Client: The target is IpgC, a chaperone protein from Shigella flexneri. Where does my nanobody sit on it?

Target sequence: MSLNITENESISTAVIDAINSGATLKDINAIPDDMMDDIYSYAYDFYNKGRIEEAEVFFRFLCIYDFYNVDYIMGLAAIYQIKEQFQQAADLYAVAFALGKNDYTPVFHTGQCQLRLKAPLKAKECFELVIQHSNDEKLKIKAQSYLDAIQDIKE

Starting nanobody: QLQLVESGGGLVQAGGSMRLSCAASGSRTSGWQGWHRQAPGKQRELVAAIYLEEIKYDDSVKGRFTISRDNTKNTVYLQMNSLKVEDTAVYYCAREVLRFGDDTEYWGQGTQVTVSS

Modelled complex:
């Protein structure tokens, strides 16, 4: 059986509606990659609009369905960070870093979480790792700004 | 790295139709994707864009052009009907890739559309 574009879009909407109504994974079998991409974009849109509780529902689903997808894990970690669940966010950022093959963005965000957890020495270590190892110059500039602020406070 | 490959451009008579395709390789999840055009001596302008269920058209093409997507082929289309000489331009596809931390916008090489009277 072949599906046309309209049917594919309807199926994506049906999966999104099922997730909102509390469907389990055994009710949603073998989701195609293009549908997973649409679900991610929908969840990202909720996040950008500040609808954090709705975004969380979709990012939890995405992570349960594919826990090895770095973008899904980063999304859920970012949601926990916004909700001020900093230890949970840091744990997810650690997983994202392990999967992300030398992307230090998760380490930078772990540093931010450690500051909020009142662990400035751990935060300093995170920002130093970003400066030492990241190829992202914008990220290194941000990390240096945090290091400078930490030192100013301790003086 | 995402690559965007346009196809379907060329020469067409006024009143004719043409379909542009933009196939993506190296896939990531998408924000806005669509088409821009640049006529000689003019700035690049948005023609049509699609994101989730939202579609935007420039007023000059509304009713004549239709943007659509086939996510199974990772391809975006621009169906251009009732073409006018003023539609002559280089048409570029563009795609926003959504990532936590930093979004990236990718552009195709462009394809020439020439509408003769």
């Amino acid at each position: 059986m072949s599906l046309n574009i309209t049917e594919n879009e309807s199926i994506s909407t049906a999966v999104i509606d099922a997730i909102n109504s509390g469907a389990t994974l055994k009710d949603i079998n073998a989701i195609p990659d293009d549908m997973m991409d649409d679900i991610y974009s929908y969840a990202y849109d909720f996040y950008n609009k500040g609808r954090i509780e709705e975004a969380e529902v979709f990012f939890r689903f995405l992570c349960i369905y594919d826990f090895y997808n770095v973008d899904y894990i980063m999304g859920l970690a970012a949601i926990y960070q916004i909700k001020e669940q900093f230890q949970q966010a840091a744990d997810l950022y650690a997983v994202a870093f392990a999967l992300g093959k030398n992307d230090y963005t998760p380490v930078f965000h772990t540093g931010q979480c450690q500051l909020r957890l009142k662990a400035p020495l751990k935060a300093k270590e995170c920002f130093e790792l970003v400066i030492q190892h990241s190829n992202d110059e914008k990220l290194k500039i941000k990390a240096q700004s945090y290091l400078d602020a930490i030192q100013d406070i301790k003086e | 790295q995402l690559q965007l490959v346009e196809s379907g451009g060329g020469l067409v008579q006024a009143g004719g139709s043409m379909r542009l395709s933009c196939a993506a390789s190296g896939s990531r999840t998408s924000g806005w994707q669509g088409w821009h055009r640049q006529a000689p001596g003019k700035q690049r302008e948005l023609v049509a864009a699609i994101y989730l269920e939202e579609i935007k058209y420039d007023d000059s093409v509304k009713g004549r052009f239709t943007i659509s997507r086939d996510n199974t082929k990772n391809t975006v289309y621009l169906q251009m009907n009732s073409l006018k000489v003023e539609d002559t331009a280089v048409y570029y596809c563009a795609r926003e890739v959504l990532r936590f931390g930093d979004d990236t916008e990718y552009w195709g090489q462009g394809t020439q559309v020439t509408v003769s009277s």

Consultant: On a mostly helical site rich in aspartates and tyrosines. The nanobody's CDR1 lies by target D37, Y40 and S41, and its CDR2 by S41, Y42 and D45. CDR3 reaches the surface around target Y44, and the framework meets target D34 and D38. Numbering is sequential along each chain and follows no antibody scheme. However plausible, these structures and binding effects are all computed, not measured.

Client: Is R to N at position 28 of the binder harmful or helpful?

Consultant: Neither, apparently: predicted binding is about the same, so the starting design remains the baseline. In CDR1, R28 has no steady target contact, and asparagine only grazes target D71. Elsewhere, hydrogen bonds form to target D37 and D45, while one to S41 and a salt bridge to D38 disappear, perhaps cancelling the gain.

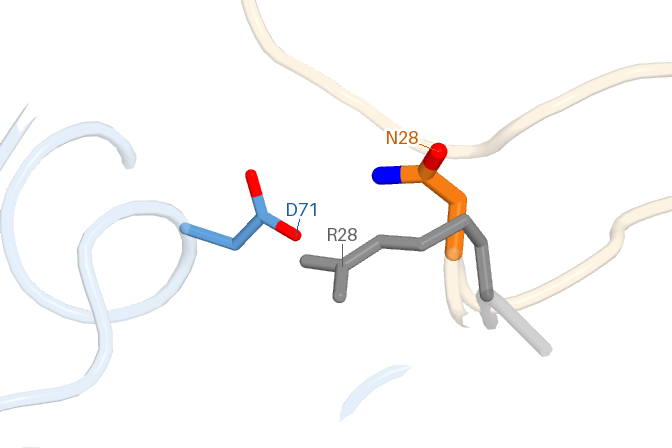
R to N at position 28 near target D71, with the old side chain gray, the new one orange and target residues blue. The close-ups each come from a single predicted structure, whose polar contacts are dashed; the discussion ignores those that don't recur across predictions.

Client: Assess whether T to N at position 29 damages binding.

Consultant: It doesn't; predicted binding improves, and this variant becomes the baseline. The CDR1 threonine rests against target D37 and Y40. Asparagine gives up D37, keeps Y40 and hydrogen bonds to target D71, while binder R28 settles against target D33. The amide's longer reach to a carboxylate probably explains the gain.

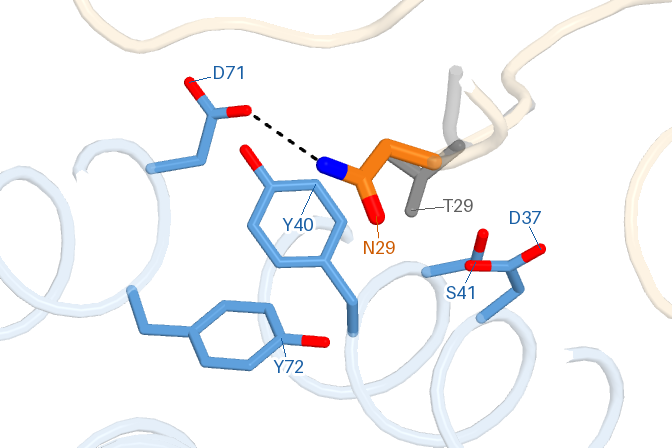
T to N at position 29, with target D37, Y40 and D71.

Client: What does S to T at position 30 do to binding?

Consultant: Nothing notable; modelled binding holds steady, and serine stays. Both residues bond to target S41 through the CDR1 backbone. Threonine adds hydrogen bonds to target D37, but among other shifts, bonds to target Y42 and Y44 are lost, which may offset them.

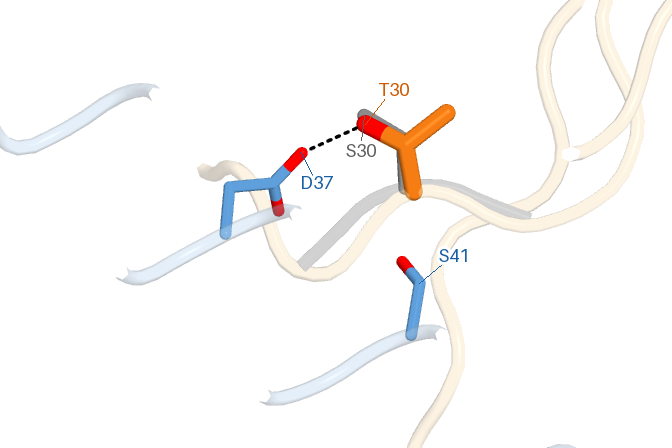
S to T at position 30, with target D37 and S41.

Client: How should the variant with N to Y at position 29 rank against the baseline?

Consultant: Level with it in predicted binding, so N29 stays. Tyrosine keeps a hydrogen bond to target D71, adds one to target N69, and spreads its ring over target D37, Y40, D71 and Y72. Neighbouring binder R28 loses its packing, however, so the larger footprint may be just a trade.

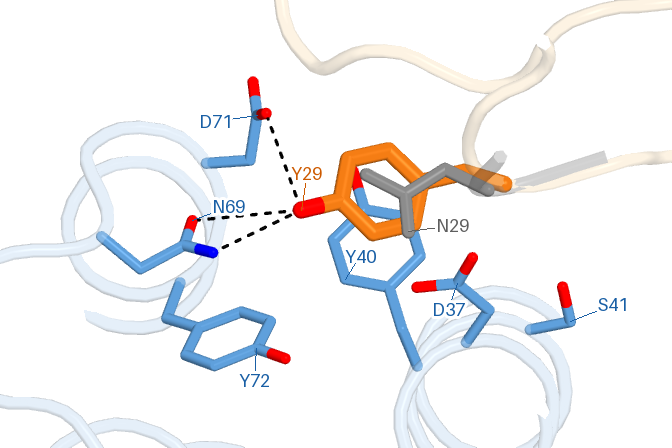
N to Y at position 29, with target D37, Y40, N69, D71 and Y72.

Client: Does S to N at position 30 reduce binding?

Consultant: No, binding is expected to hold, and the baseline stands. Asparagine preserves the hydrogen bond to target S41, which comes from the backbone and so need not depend on the side chain.

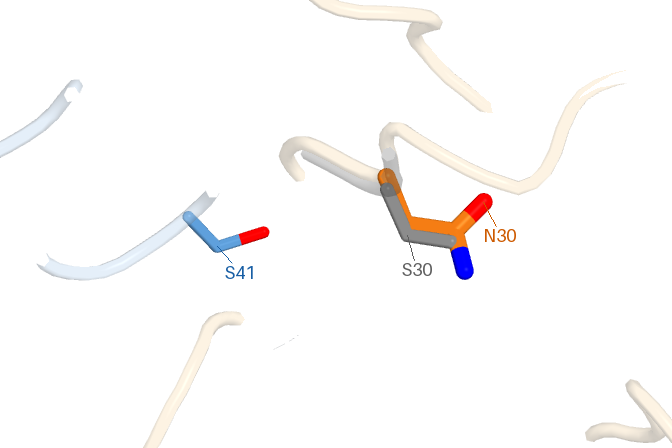
S to N at position 30, with target S41.

Client: What verdict would you give S to H at position 30?

Consultant: Neutral; computed binding is flat, and serine is retained. Histidine keeps the backbone bond to target S41 and leans on target D37, while binder R28 loses contact with target D33. There seems to be room for a ring, but no reward.

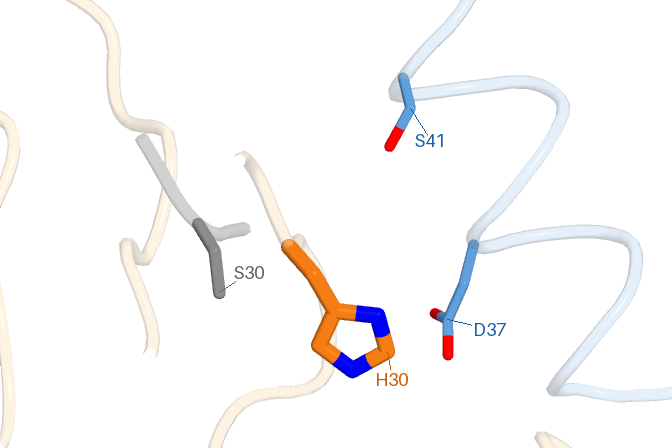
S to H at position 30, with target D37 and S41.

Client: Is D to N at position 103 harmful or helpful?

Consultant: Slightly helpful, the predictions suggest, and it joins N29 in the baseline. This CDR3 residue hydrogen bonds to target Y44 either way, so the contacts don't explain the gain. Shedding a negative charge may suit so acidic a site.

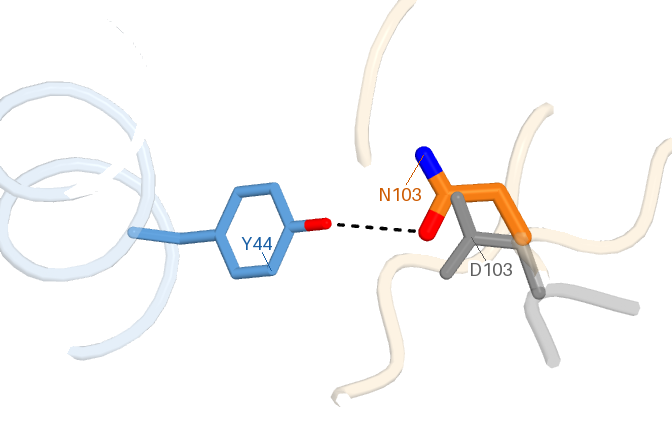
D to N at position 103, with target Y44.

Client: On this new baseline, assess whether S to T at position 30 damages binding.

Consultant: It doesn't; predicted binding is stable, and serine again stays. Threonine makes only the same backbone bond to target S41. Elsewhere, binder R28 gains a salt bridge to target D37, while binder E53 approaches the like-charged target E9, effects that may balance.

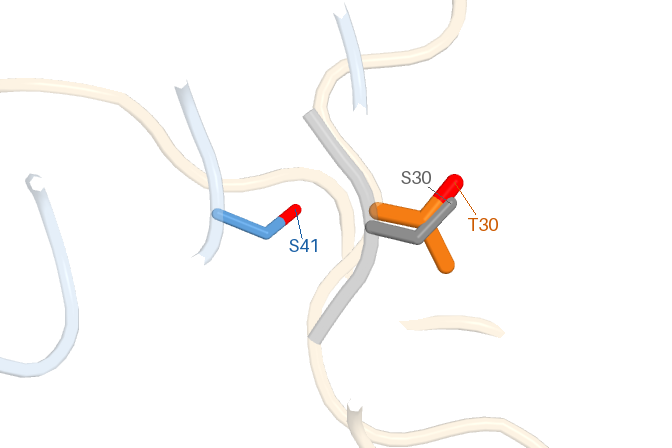
S to T at position 30, with target S41.

Client: What does R to I at position 28 do to binding?

Consultant: It probably weakens predicted binding, so R28 is kept. Both side chains only brush target D37, and binder S27 even gains a hydrogen bond to it, so the contacts offer little explanation. Losing a positive charge near acids could matter, but asparagine is tolerated here in the starting design, so isoleucine's greasy, branched shape may be the larger problem.

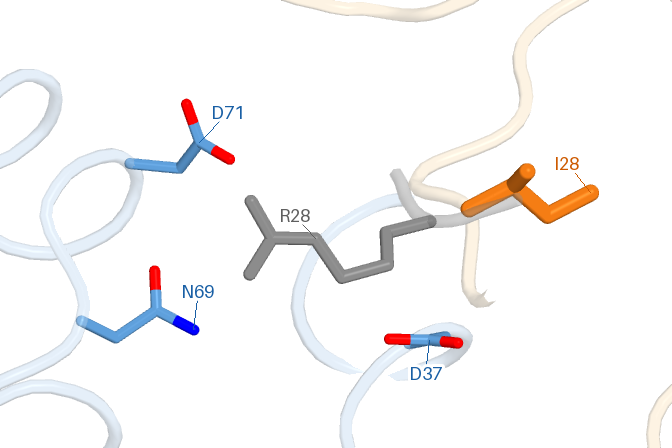
R to I at position 28, with target D37, N69 and D71.

Client: Where should the variant with N to F at position 29 rank?

Consultant: Below the baseline in modelled binding, so N29 remains. Phenylalanine covers target D37, Y40, D71 and Y72, as tyrosine does, but cannot hydrogen bond to D71. New salt bridges from binder R28 to target D33 and D37 don't make up the difference. Since asparagine and tyrosine both make that bond and rank alike, a donor seems to matter more here than bulk.

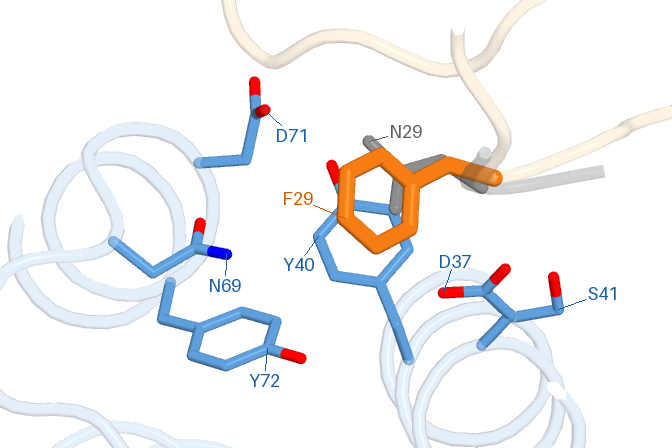
N to F at position 29, with target D37, Y40, D71 and Y72.

Client: Does F to A at position 100 reduce binding?

Consultant: Yes, predicted binding falls sharply, and the edit is dropped. From CDR3, F100 nestles among target Y40, Y44, Y47, F59, M74, G75 and A78. The alanine variant cannot be placed reliably on the target, so its contacts are unknown. A methyl group presumably leaves this hydrophobic pocket largely empty.

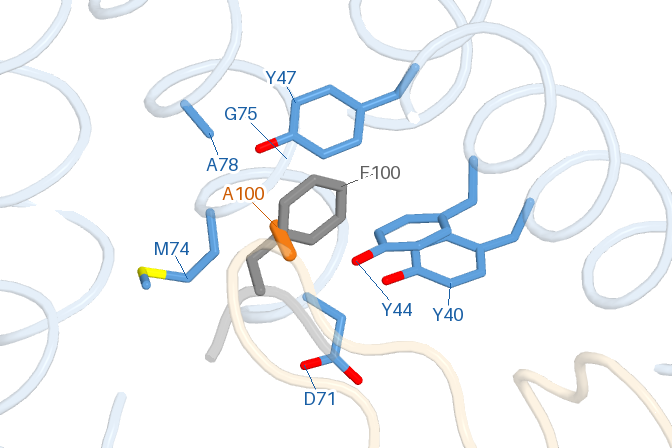
F to A at position 100, with target Y40, Y44, Y47, M74, G75 and A78.

Client: What is your verdict on E to I at position 53?

Consultant: Neutral; expected binding is flat, so E53 stays. The CDR2 glutamate lies against target Y42 and hydrogen bonds to it, whereas isoleucine hardly reaches it. That bond may be worth little, or a new one from binder S27 to target D37 may compensate.

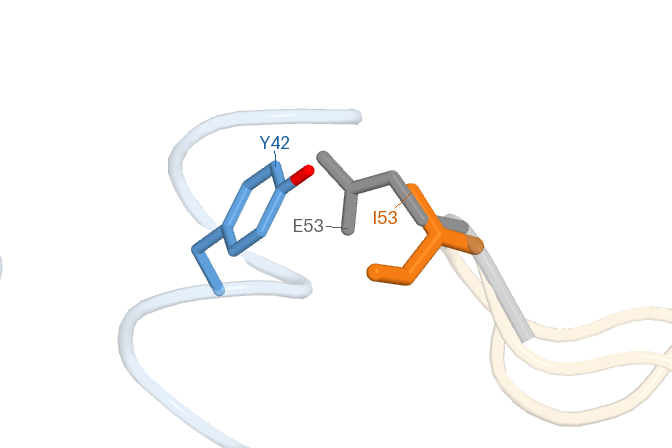
E to I at position 53, with target Y42.

Client: Is F to M at position 100 harmful or helpful?

Consultant: Harmful, according to the predictions, so F100 is retained. Methionine still touches target Y44, Y47, M74 and G75, but misses Y40, F59 and A78, and binder R99 loses its backbone bond to target Y44. A flexible hydrophobic chain appears to replace only part of what the broad, flat ring provides.

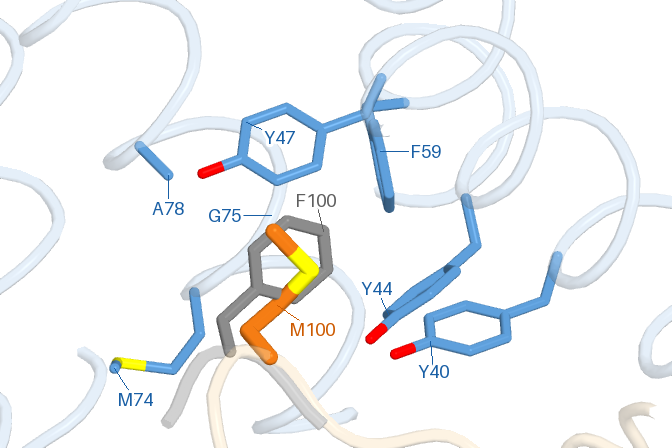
F to M at position 100, with target Y40, Y44, Y47, F59, M74, G75 and A78.

Client: Assess whether L to Y at position 52 damages binding.

Consultant: It does; computed binding suffers badly, and leucine stays. In CDR2, L52 fits against target S41, Y42 and D45, while tyrosine lies against target I16, D38 and Y42. Although CDR1 gains contacts, hydrogen bonds vanish between binder N71 and target D38 and between binder N103 and target Y44. The ring may be too large for leucine's niche, shifting the wider interface.

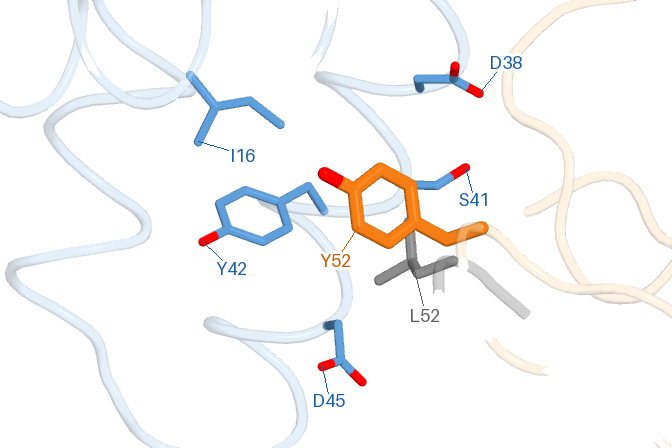
L to Y at position 52, with target I16, D38, S41, Y42 and D45.

Client: What does Y to F at position 51 do to binding?

Consultant: It strengthens predicted binding, and the edit enters the baseline. The CDR2 tyrosine rests on target D45 and hydrogen bonds to the backbone of target S41. Phenylalanine loses that bond but sits against both residues, and binder R28 gains a salt bridge to target D37. Perhaps the hydroxyl's bond doesn't repay the cost of removing it from water.

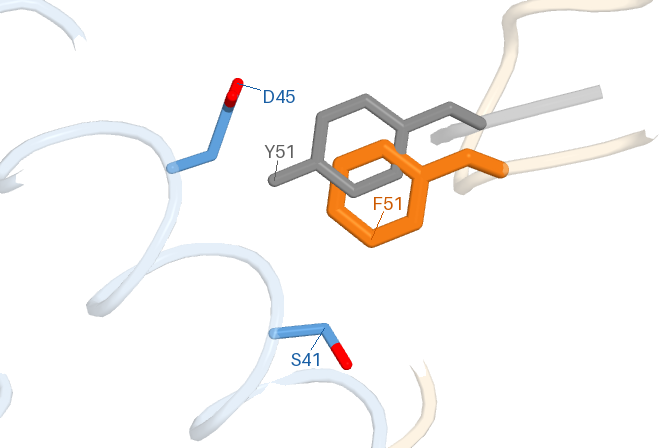
Y to F at position 51, with target S41 and D45.

Client: Which design comes out best overall?

Consultant: The one combining T to N at position 29, D to N at position 103 and Y to F at position 51. It is predicted to bind far better than the start, with moderate confidence in its modelled interface.

Final nanobody: QLQLVESGGGLVQAGGSMRLSCAASGSRNSGWQGWHRQAPGKQRELVAAIFLEEIKYDDSVKGRFTISRDNTKNTVYLQMNSLKVEDTAVYYCAREVLRFGDNTEYWGQGTQVTVSS

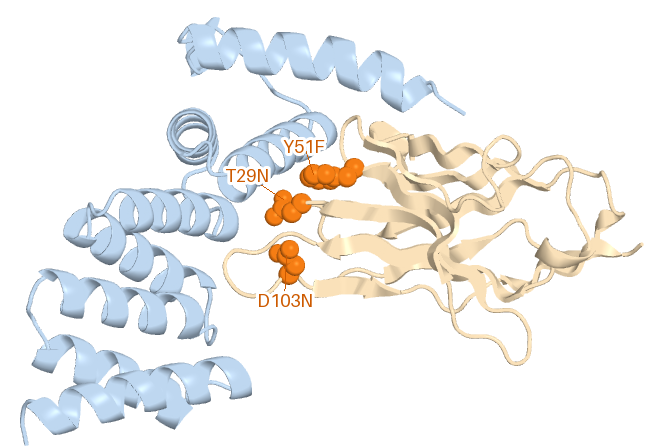
The whole final complex, with the target pale blue, the binder pale orange and side chains that differ from the start as orange spheres.

Client: So what does this target want from a binder?

Consultant: The predictions favor phenylalanine at binder position 100, filling the pocket lined by target Y40, Y44, Y47 and F59, and a compact leucine at 52 against target S41, Y42 and D45. They also favor a ring without a hydroxyl at binder position 51, a hydrogen bond donor at 29 that reaches target D71 and, slightly, a neutral amide at 103 beside target Y44.

Around these, binder R28, R69 and R99 form modelled salt bridges with target D37, D38 and D71 respectively, though their individual worth is uncertain. Binder position 30 seems to work through its backbone and accepts several side chains, and 53 tolerates isoleucine. The predictions argue against a smaller or nonaromatic side chain at 100, a bulky tyrosine at 52, a ring with no donor at 29 and, probably, isoleucine at 28.